# Ranking minibinder variants against a TfoX N-terminal domain-containing protein

The target is a TfoX N-terminal domain-containing protein.

Target sequence: MAVDEAMLDVMRADLGLLPGLEEKRMFGGVAFMLGGHMVCGIGKDRAMYRVGKAREAEALEAGAEPMSFTGRRMGGMVELDAGAFEEEALRARLTAMALDHAASLPPKS

Starting binder: HIKPLTEEEFEKYRKQGILWLDMFEDMAPDFYKEVMRRMEENEVLGTILLIAEPMAFMGFNKLDHLLLYAQKQSPEAGRIVKELVDQLKRDRQ

Modelled complex:
Amino acid sequence: MAVDEAMLDVMRADLGLLPGLEEKRMFGGVAFMLGGHMVCGIGKDRAMYRVGKAREAEALEAGAEPMSFTGRRMGGMVELDAGAFEEEALRARLTAMALDHAASLPPKS
Amino acid sequence: HIKPLTEEEFEKYRKQGILWLDMFEDMAPDFYKEVMRRMEENEVLGTILLIAEPMAFMGFNKLDHLLLYAQKQSPEAGRIVKELVDQLKRDRQ
Repeated sequence: MAVDEAMLDVMRADLGLLPGLEEKRMFGGVAFMLGGHMVCGIGKDRAMYRVGKAREAEALEAGAEPMSFTGRRMGGMVELDAGAFEEEALRARLTAMALDHAASLPPKS
Repeated sequence: HIKPLTEEEFEKYRKQGILWLDMFEDMAPDFYKEVMRRMEENEVLGTILLIAEPMAFMGFNKLDHLLLYAQKQSPEAGRIVKELVDQLKRDRQ
């Protein structure tokens, strides 16, 4: 299934105007990048947030779900299904965590 | 009947796979190391692995199209990729 354009517009609004923010379309979804690092993205009618390993437990307590890739846990990644994504306070919290995490990383090349 | 990826589609997905690879170095280092190892041994097969696993993750159902593409490259590529695709389908269930 192609990316849900409505969810993508919501994520764009959550992120706002950030210098250096890039959108990358990949395998029917979209990833938002800062300094070469994934911040968050939309795919399979789900939202994904890279909050980092240190705050992953906090994000799960807030209502996010853990994320796996090919049977392997992707450390520091959480996701929201379409229903949870409608909760504005939860989205705002995860967005802030993801932006904070990306800001803590040195830029890639 | 499904069709193999075109060369244009393969190149498009190769570029997307490279973006995934760059993200996985710190998030999924075992996957990153496996892809790099396969690329050194056989660049075409390493590239196919790089595409297949993100396709499965994103729910992007082009895996059988990718397999048909690999089969057109060589009988050996087809055989190796079929085992990989079959394992990825089992892992998703």

All structures and binding effects here are computed, so experiments might show something different.

Trial 1. What does F60L do to the starting binder, our first template? Result: The score is about the same, and the template stays. Phe60, in a binder loop, rests against the target's Phe27 and Gly28. Leucine keeps the Phe27 contact, which may be enough here.

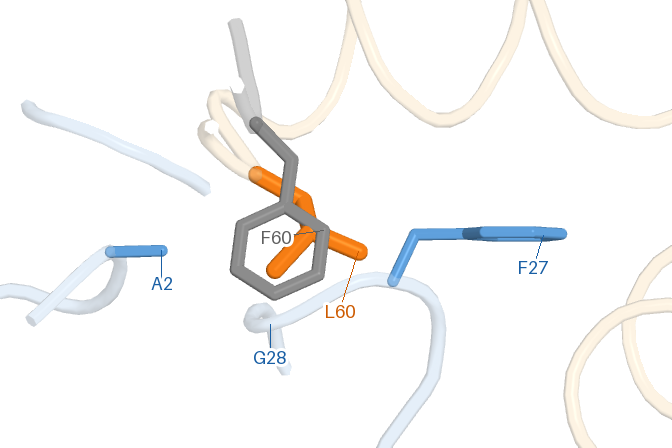
F60L near target Phe27 and Gly28, with the old side chain in gray, the new one in orange and target residues in blue. The close-ups each come from a single predicted structure, whose polar contacts are dashed; the discussion ignores those that don't recur across predictions.

Trial 2. How do Q16V and F60M fare together? Result: The pair scores below the template. Gln16, on binder helix 1, normally contacts target Met26 and Phe27 and hydrogen-bonds to the latter's backbone. Valine's side chain cannot make that bond, a possible cost, but the variant has no reliable modelled pose to check.

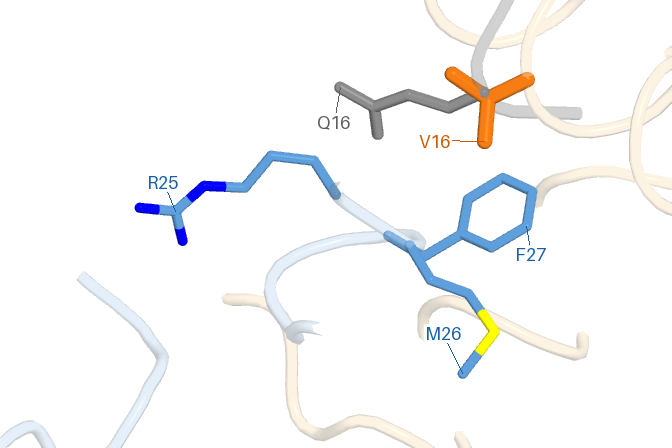
Q16V beside target Arg25, Met26 and Phe27.

Trial 3. What happens when G17Y and G59Q replace two glycines? Result: This is a predicted loss. In the template, Gly17 on helix 1 grazes target Phe27, and loop residue Gly59 grazes target Met1 and Lys44. Larger side chains may crowd these sites, though the variant's placement is too uncertain to tell.

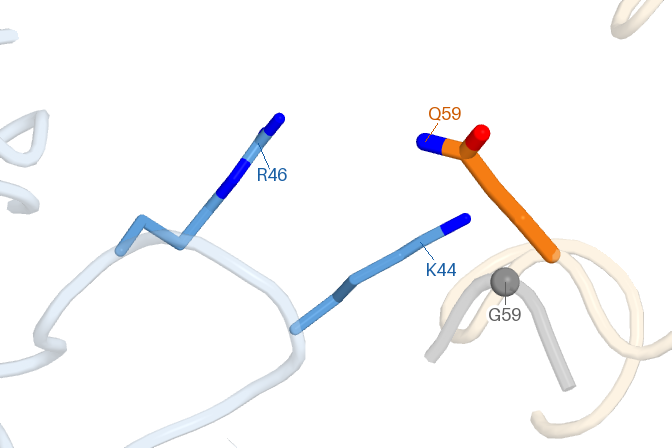
G59Q near target Lys44 and Arg46.

Trial 4. What is the effect of M27S on helix 1? Result: It brings a large predicted gain and becomes the template. Methionine lies against the target's Arg50, Met74 and Met77. Serine keeps Met74 and hydrogen-bonds to the backbone of target Gly75 through both its hydroxyl and its own backbone. Binder Asp22 also gains a hydrogen bond to target His37 and a salt bridge to Arg50, suggesting that the smaller residue lets the helix settle closer.

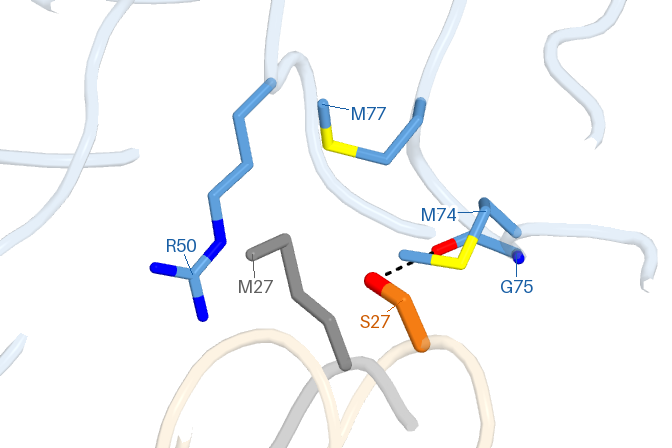
M27S among target Arg50, Met74, Gly75 and Met77.

Trial 5. What about F31K on helix 2 with P54L on helix 3? Result: The variant is expected to be a weaker binder. Position 31 trades target Arg72 for Phe69 and Thr70, while position 54 stays on target Phe27. Binder Trp20 and Ile51 both lose Phe27, so poorer packing may outweigh a new salt bridge from binder Asp30 to Arg72.

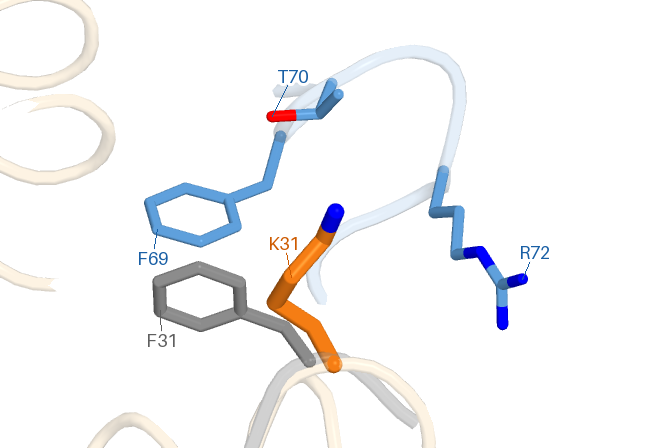
F31K beside target Phe69, Thr70 and Arg72.

Trial 6. How does helix 1 respond to D22E and M23Q? Result: They are predicted to destabilize the complex. Glu22 lacks aspartate's hydrogen bond to target His37 and its salt bridges to Arg50 and Lys108. Gln23 adds hydrogen bonds to target Met38 and Arg50 but gives up methionine's contact with Met77. The new bonds apparently fail to cover the losses.

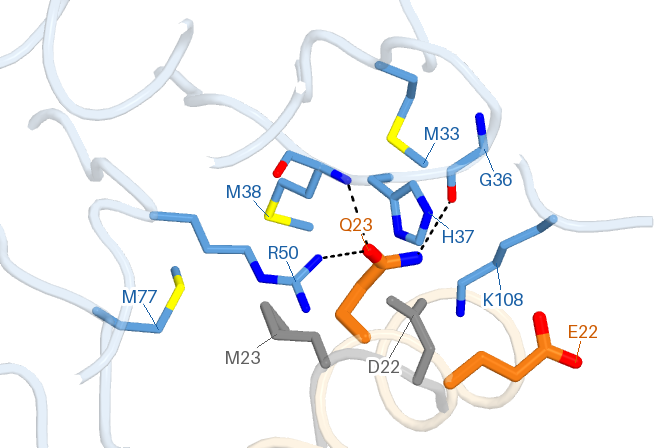
D22E and M23Q with target His37, Met38, Arg50, Met77 and Lys108.

Trial 7. Where do F60I and L88T leave the design? Result: It is inferior by the score. Ile60 holds target Phe27 but loses Gly28, as leucine does without penalty in trial 1. Position 88, on helix 5, has no persistent target contact before or after, so the cause is unclear.

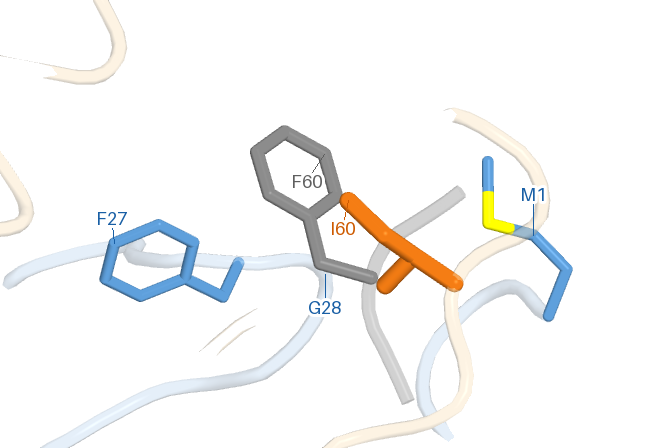
F60I near target Met1, Phe27 and Gly28.

Trial 8. What follows from D26A and M55W? Result: The predicted loss is large. Alanine on helix 1 removes Asp26's salt bridges to target Arg50 and Lys53, while tryptophan on helix 3 contacts target Phe27 as methionine does. The missing charge is a plausible cause, but the added bulk could also matter.

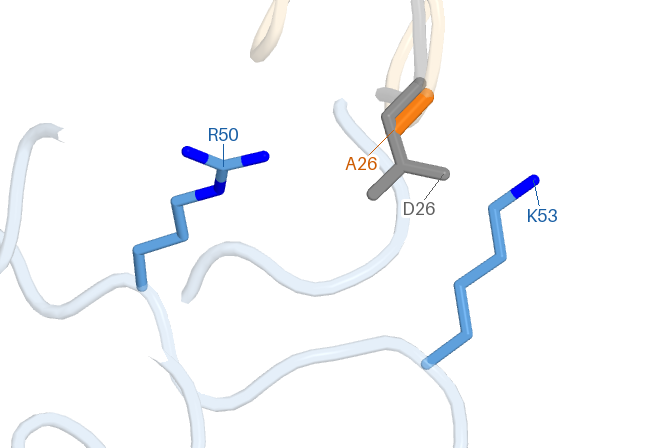
D26A facing target Arg50 and Lys53.

Trial 9. How do M23V and D26E compare with the template? Result: They score above it, and both are carried forward. Val23 preserves packing against target Met38, Arg50 and Met77 with a shorter side chain. Glu26 keeps the salt bridge to target Arg50, loses the one to Lys53 and gains a hydrogen bond to His101. Binder Trp20 also leaves target Phe27 for Met38, Met48 and Met67, whose flexible, nonpolar side chains probably suit its broad ring.

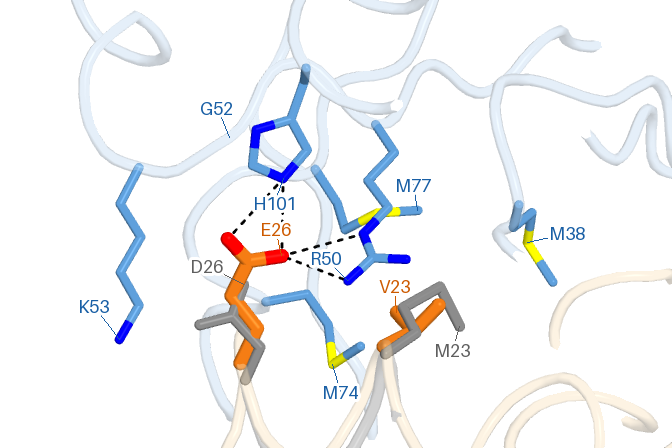
M23V and D26E with target Met38, Arg50, Lys53, Met77 and His101.

Trial 10. What do F24Y and E53D change? Result: The score hardly moves, and neither is kept. On helix 1, Tyr24 retains phenylalanine's contacts with target Phe69 and Met74. On helix 3, Asp53 swaps a hydrogen bond to target Thr70 for a salt bridge to Arg72, perhaps an even trade.

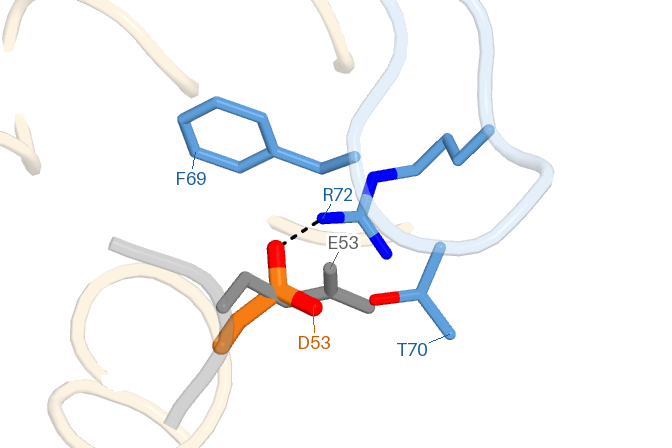
E53D beside target Phe69, Thr70 and Arg72.

Trial 11. What happens with F60Y and R92M? Result: The variant is expected to be a much weaker binder. Tyr60 loses the loop's hold on target Phe27 and Gly28, and binder Trp20 loses target Met48 and Phe69. Position 92, on helix 5, makes no lasting target contact in either design. The lost packing may explain the drop, but it cannot be pinned on one mutation.

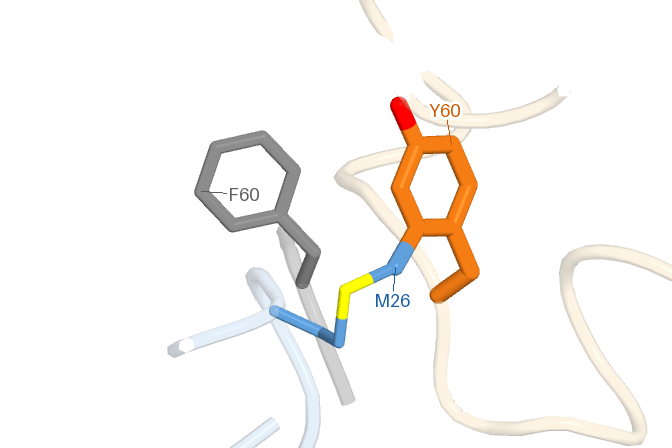
F60Y near target Met26, with the old binder laid onto the new pose.

Trial 12. How does F57I on helix 3 fare? Result: It is roughly neutral by the score, so the template stands. Like phenylalanine, isoleucine reaches target Met48, Met67 and Phe69. Although a few contacts elsewhere disappear, an aromatic ring seems unnecessary here.

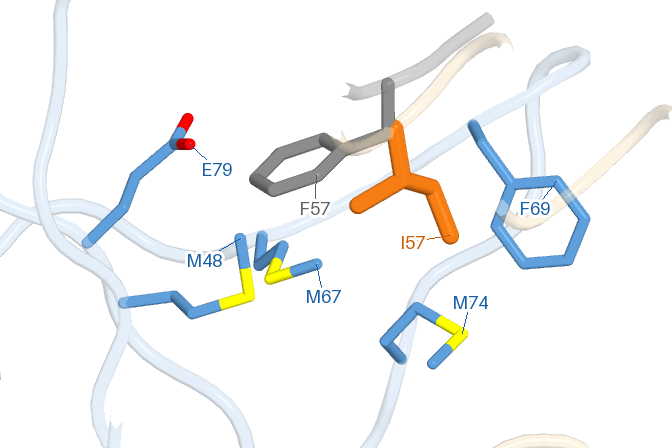
F57I among target Met48, Met67, Phe69 and Met74.

Trial 13. What do F24P and S27T do on helix 1? Result: They score far below the template, in which Phe24 contacts target Phe69 and Met74 and Ser27 bonds to target Gly75. No dependable pose emerges for the variant. Proline may disrupt the helix, or threonine's extra methyl group may crowd the target's backbone.

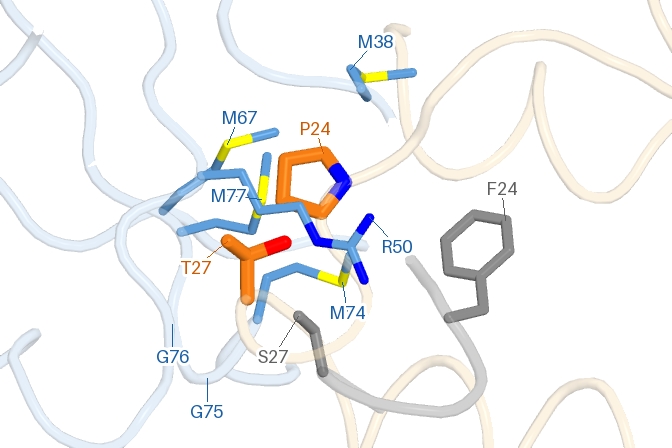
F24P and S27T near target Met74, Gly75 and Met77, with the variant laid onto the template's pose.

Trial 14. What comes of E53V and F57L on helix 3? Result: The pair is predicted to stabilize the complex and joins the template. Val53 gives up the hydrogen bond to target Thr70 but stays against Phe69. Leu57 keeps target Met67 and exchanges Met48 and Phe69 for Met74. Binder Ala28 and Phe31 now meet Phe69, and binder Glu34 forms a salt bridge with target Arg72. More nonpolar surroundings may suit Phe69, though neither mutation is tested alone.

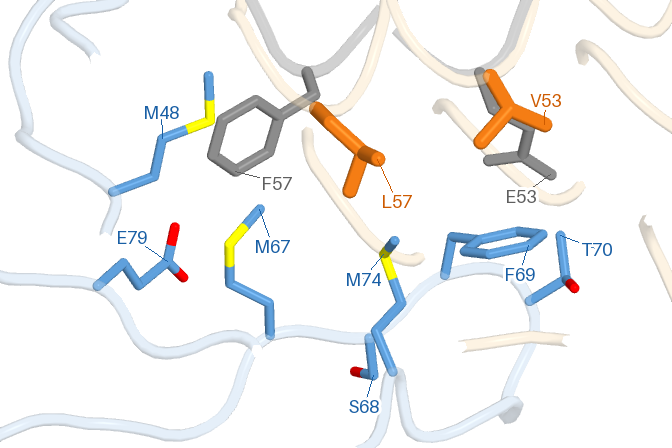
E53V and F57L with target Met48, Met67, Phe69, Thr70 and Met74.

Trial 15. How does F60Y behave alongside G17A? Result: The variant scores about level with the template and is set aside. Ala17, like glycine, only brushes target Phe27. Tyr60 here preserves the contacts with target Phe27 and Gly28, so its effect seems to depend on the rest of the binder.

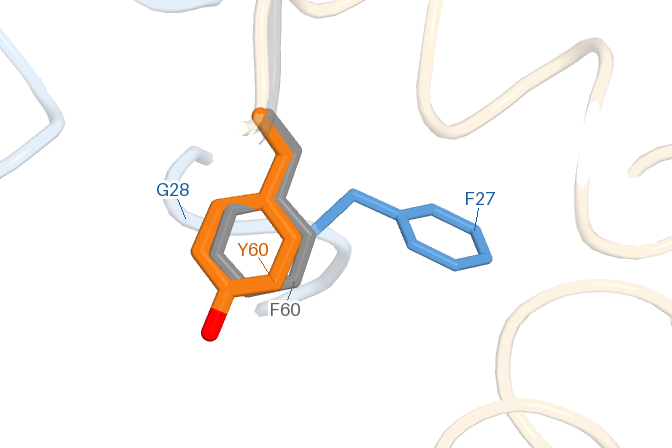
F60Y beside target Phe27 and Gly28.

Trial 16. What about G17S with D22P? Result: There is little predicted change, and the template stays. Ser17 remains at the fringe of target Phe27. Pro22 keeps a backbone hydrogen bond to target Arg50 and contact with Lys108, but loses both salt bridges and the bond to His37. The contacts do not explain why this costs so little.

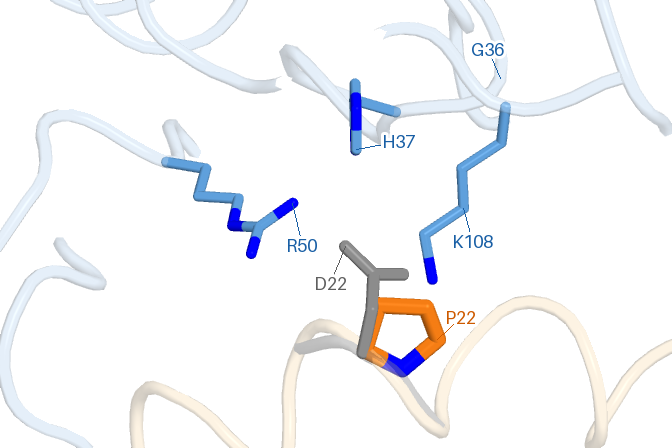
D22P near target His37, Arg50 and Lys108.

The best design overall comes from trial 14 and carries M23V, D26E, M27S, E53V and F57L. It scores far above the start, and its interface is predicted with confidence.

Final binder: HIKPLTEEEFEKYRKQGILWLDVFEESAPDFYKEVMRRMEENEVLGTILLIAVPMALMGFNKLDHLLLYAQKQSPEAGRIVKELVDQLKRDRQ

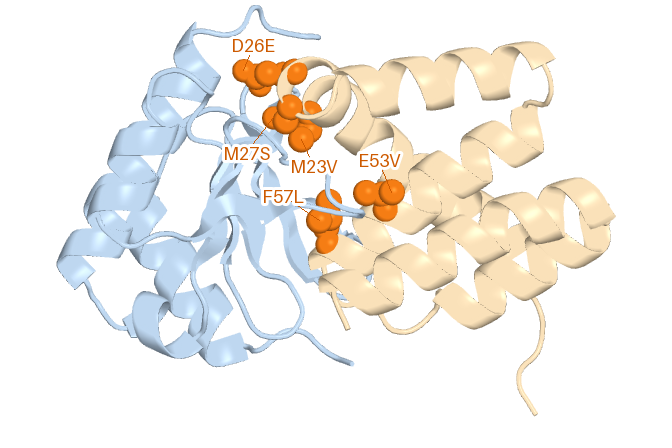
The final complex, with the target in pale blue, the binder in pale orange and side chains that differ from the start as orange spheres.

What does this target want from a binder? The predictions favor nonpolar cover for two target phenylalanines. Binder Tyr13, Pro54, Met55, Met58 and Phe60 surround target Phe27, while binder Gln16 hydrogen-bonds to its backbone. Binder Phe24, Ala28, Phe31, Val53 and Leu88 gather around target Phe69. The target's methionines take binder Trp20 and compact aliphatic side chains at positions 23 and 57.

For polar contacts, the predictions favor a small serine at binder position 27 to bond with target Gly75, and an acid at 26 to pair with target Arg50. The charge at binder position 22 appears dispensable. They argue against methionine at 27 and, with less certainty because these mutations come in pairs, against valine at 16, bulky residues at 17 or 59, glutamine at 23, proline at 24, alanine at 26 and lysine at 31.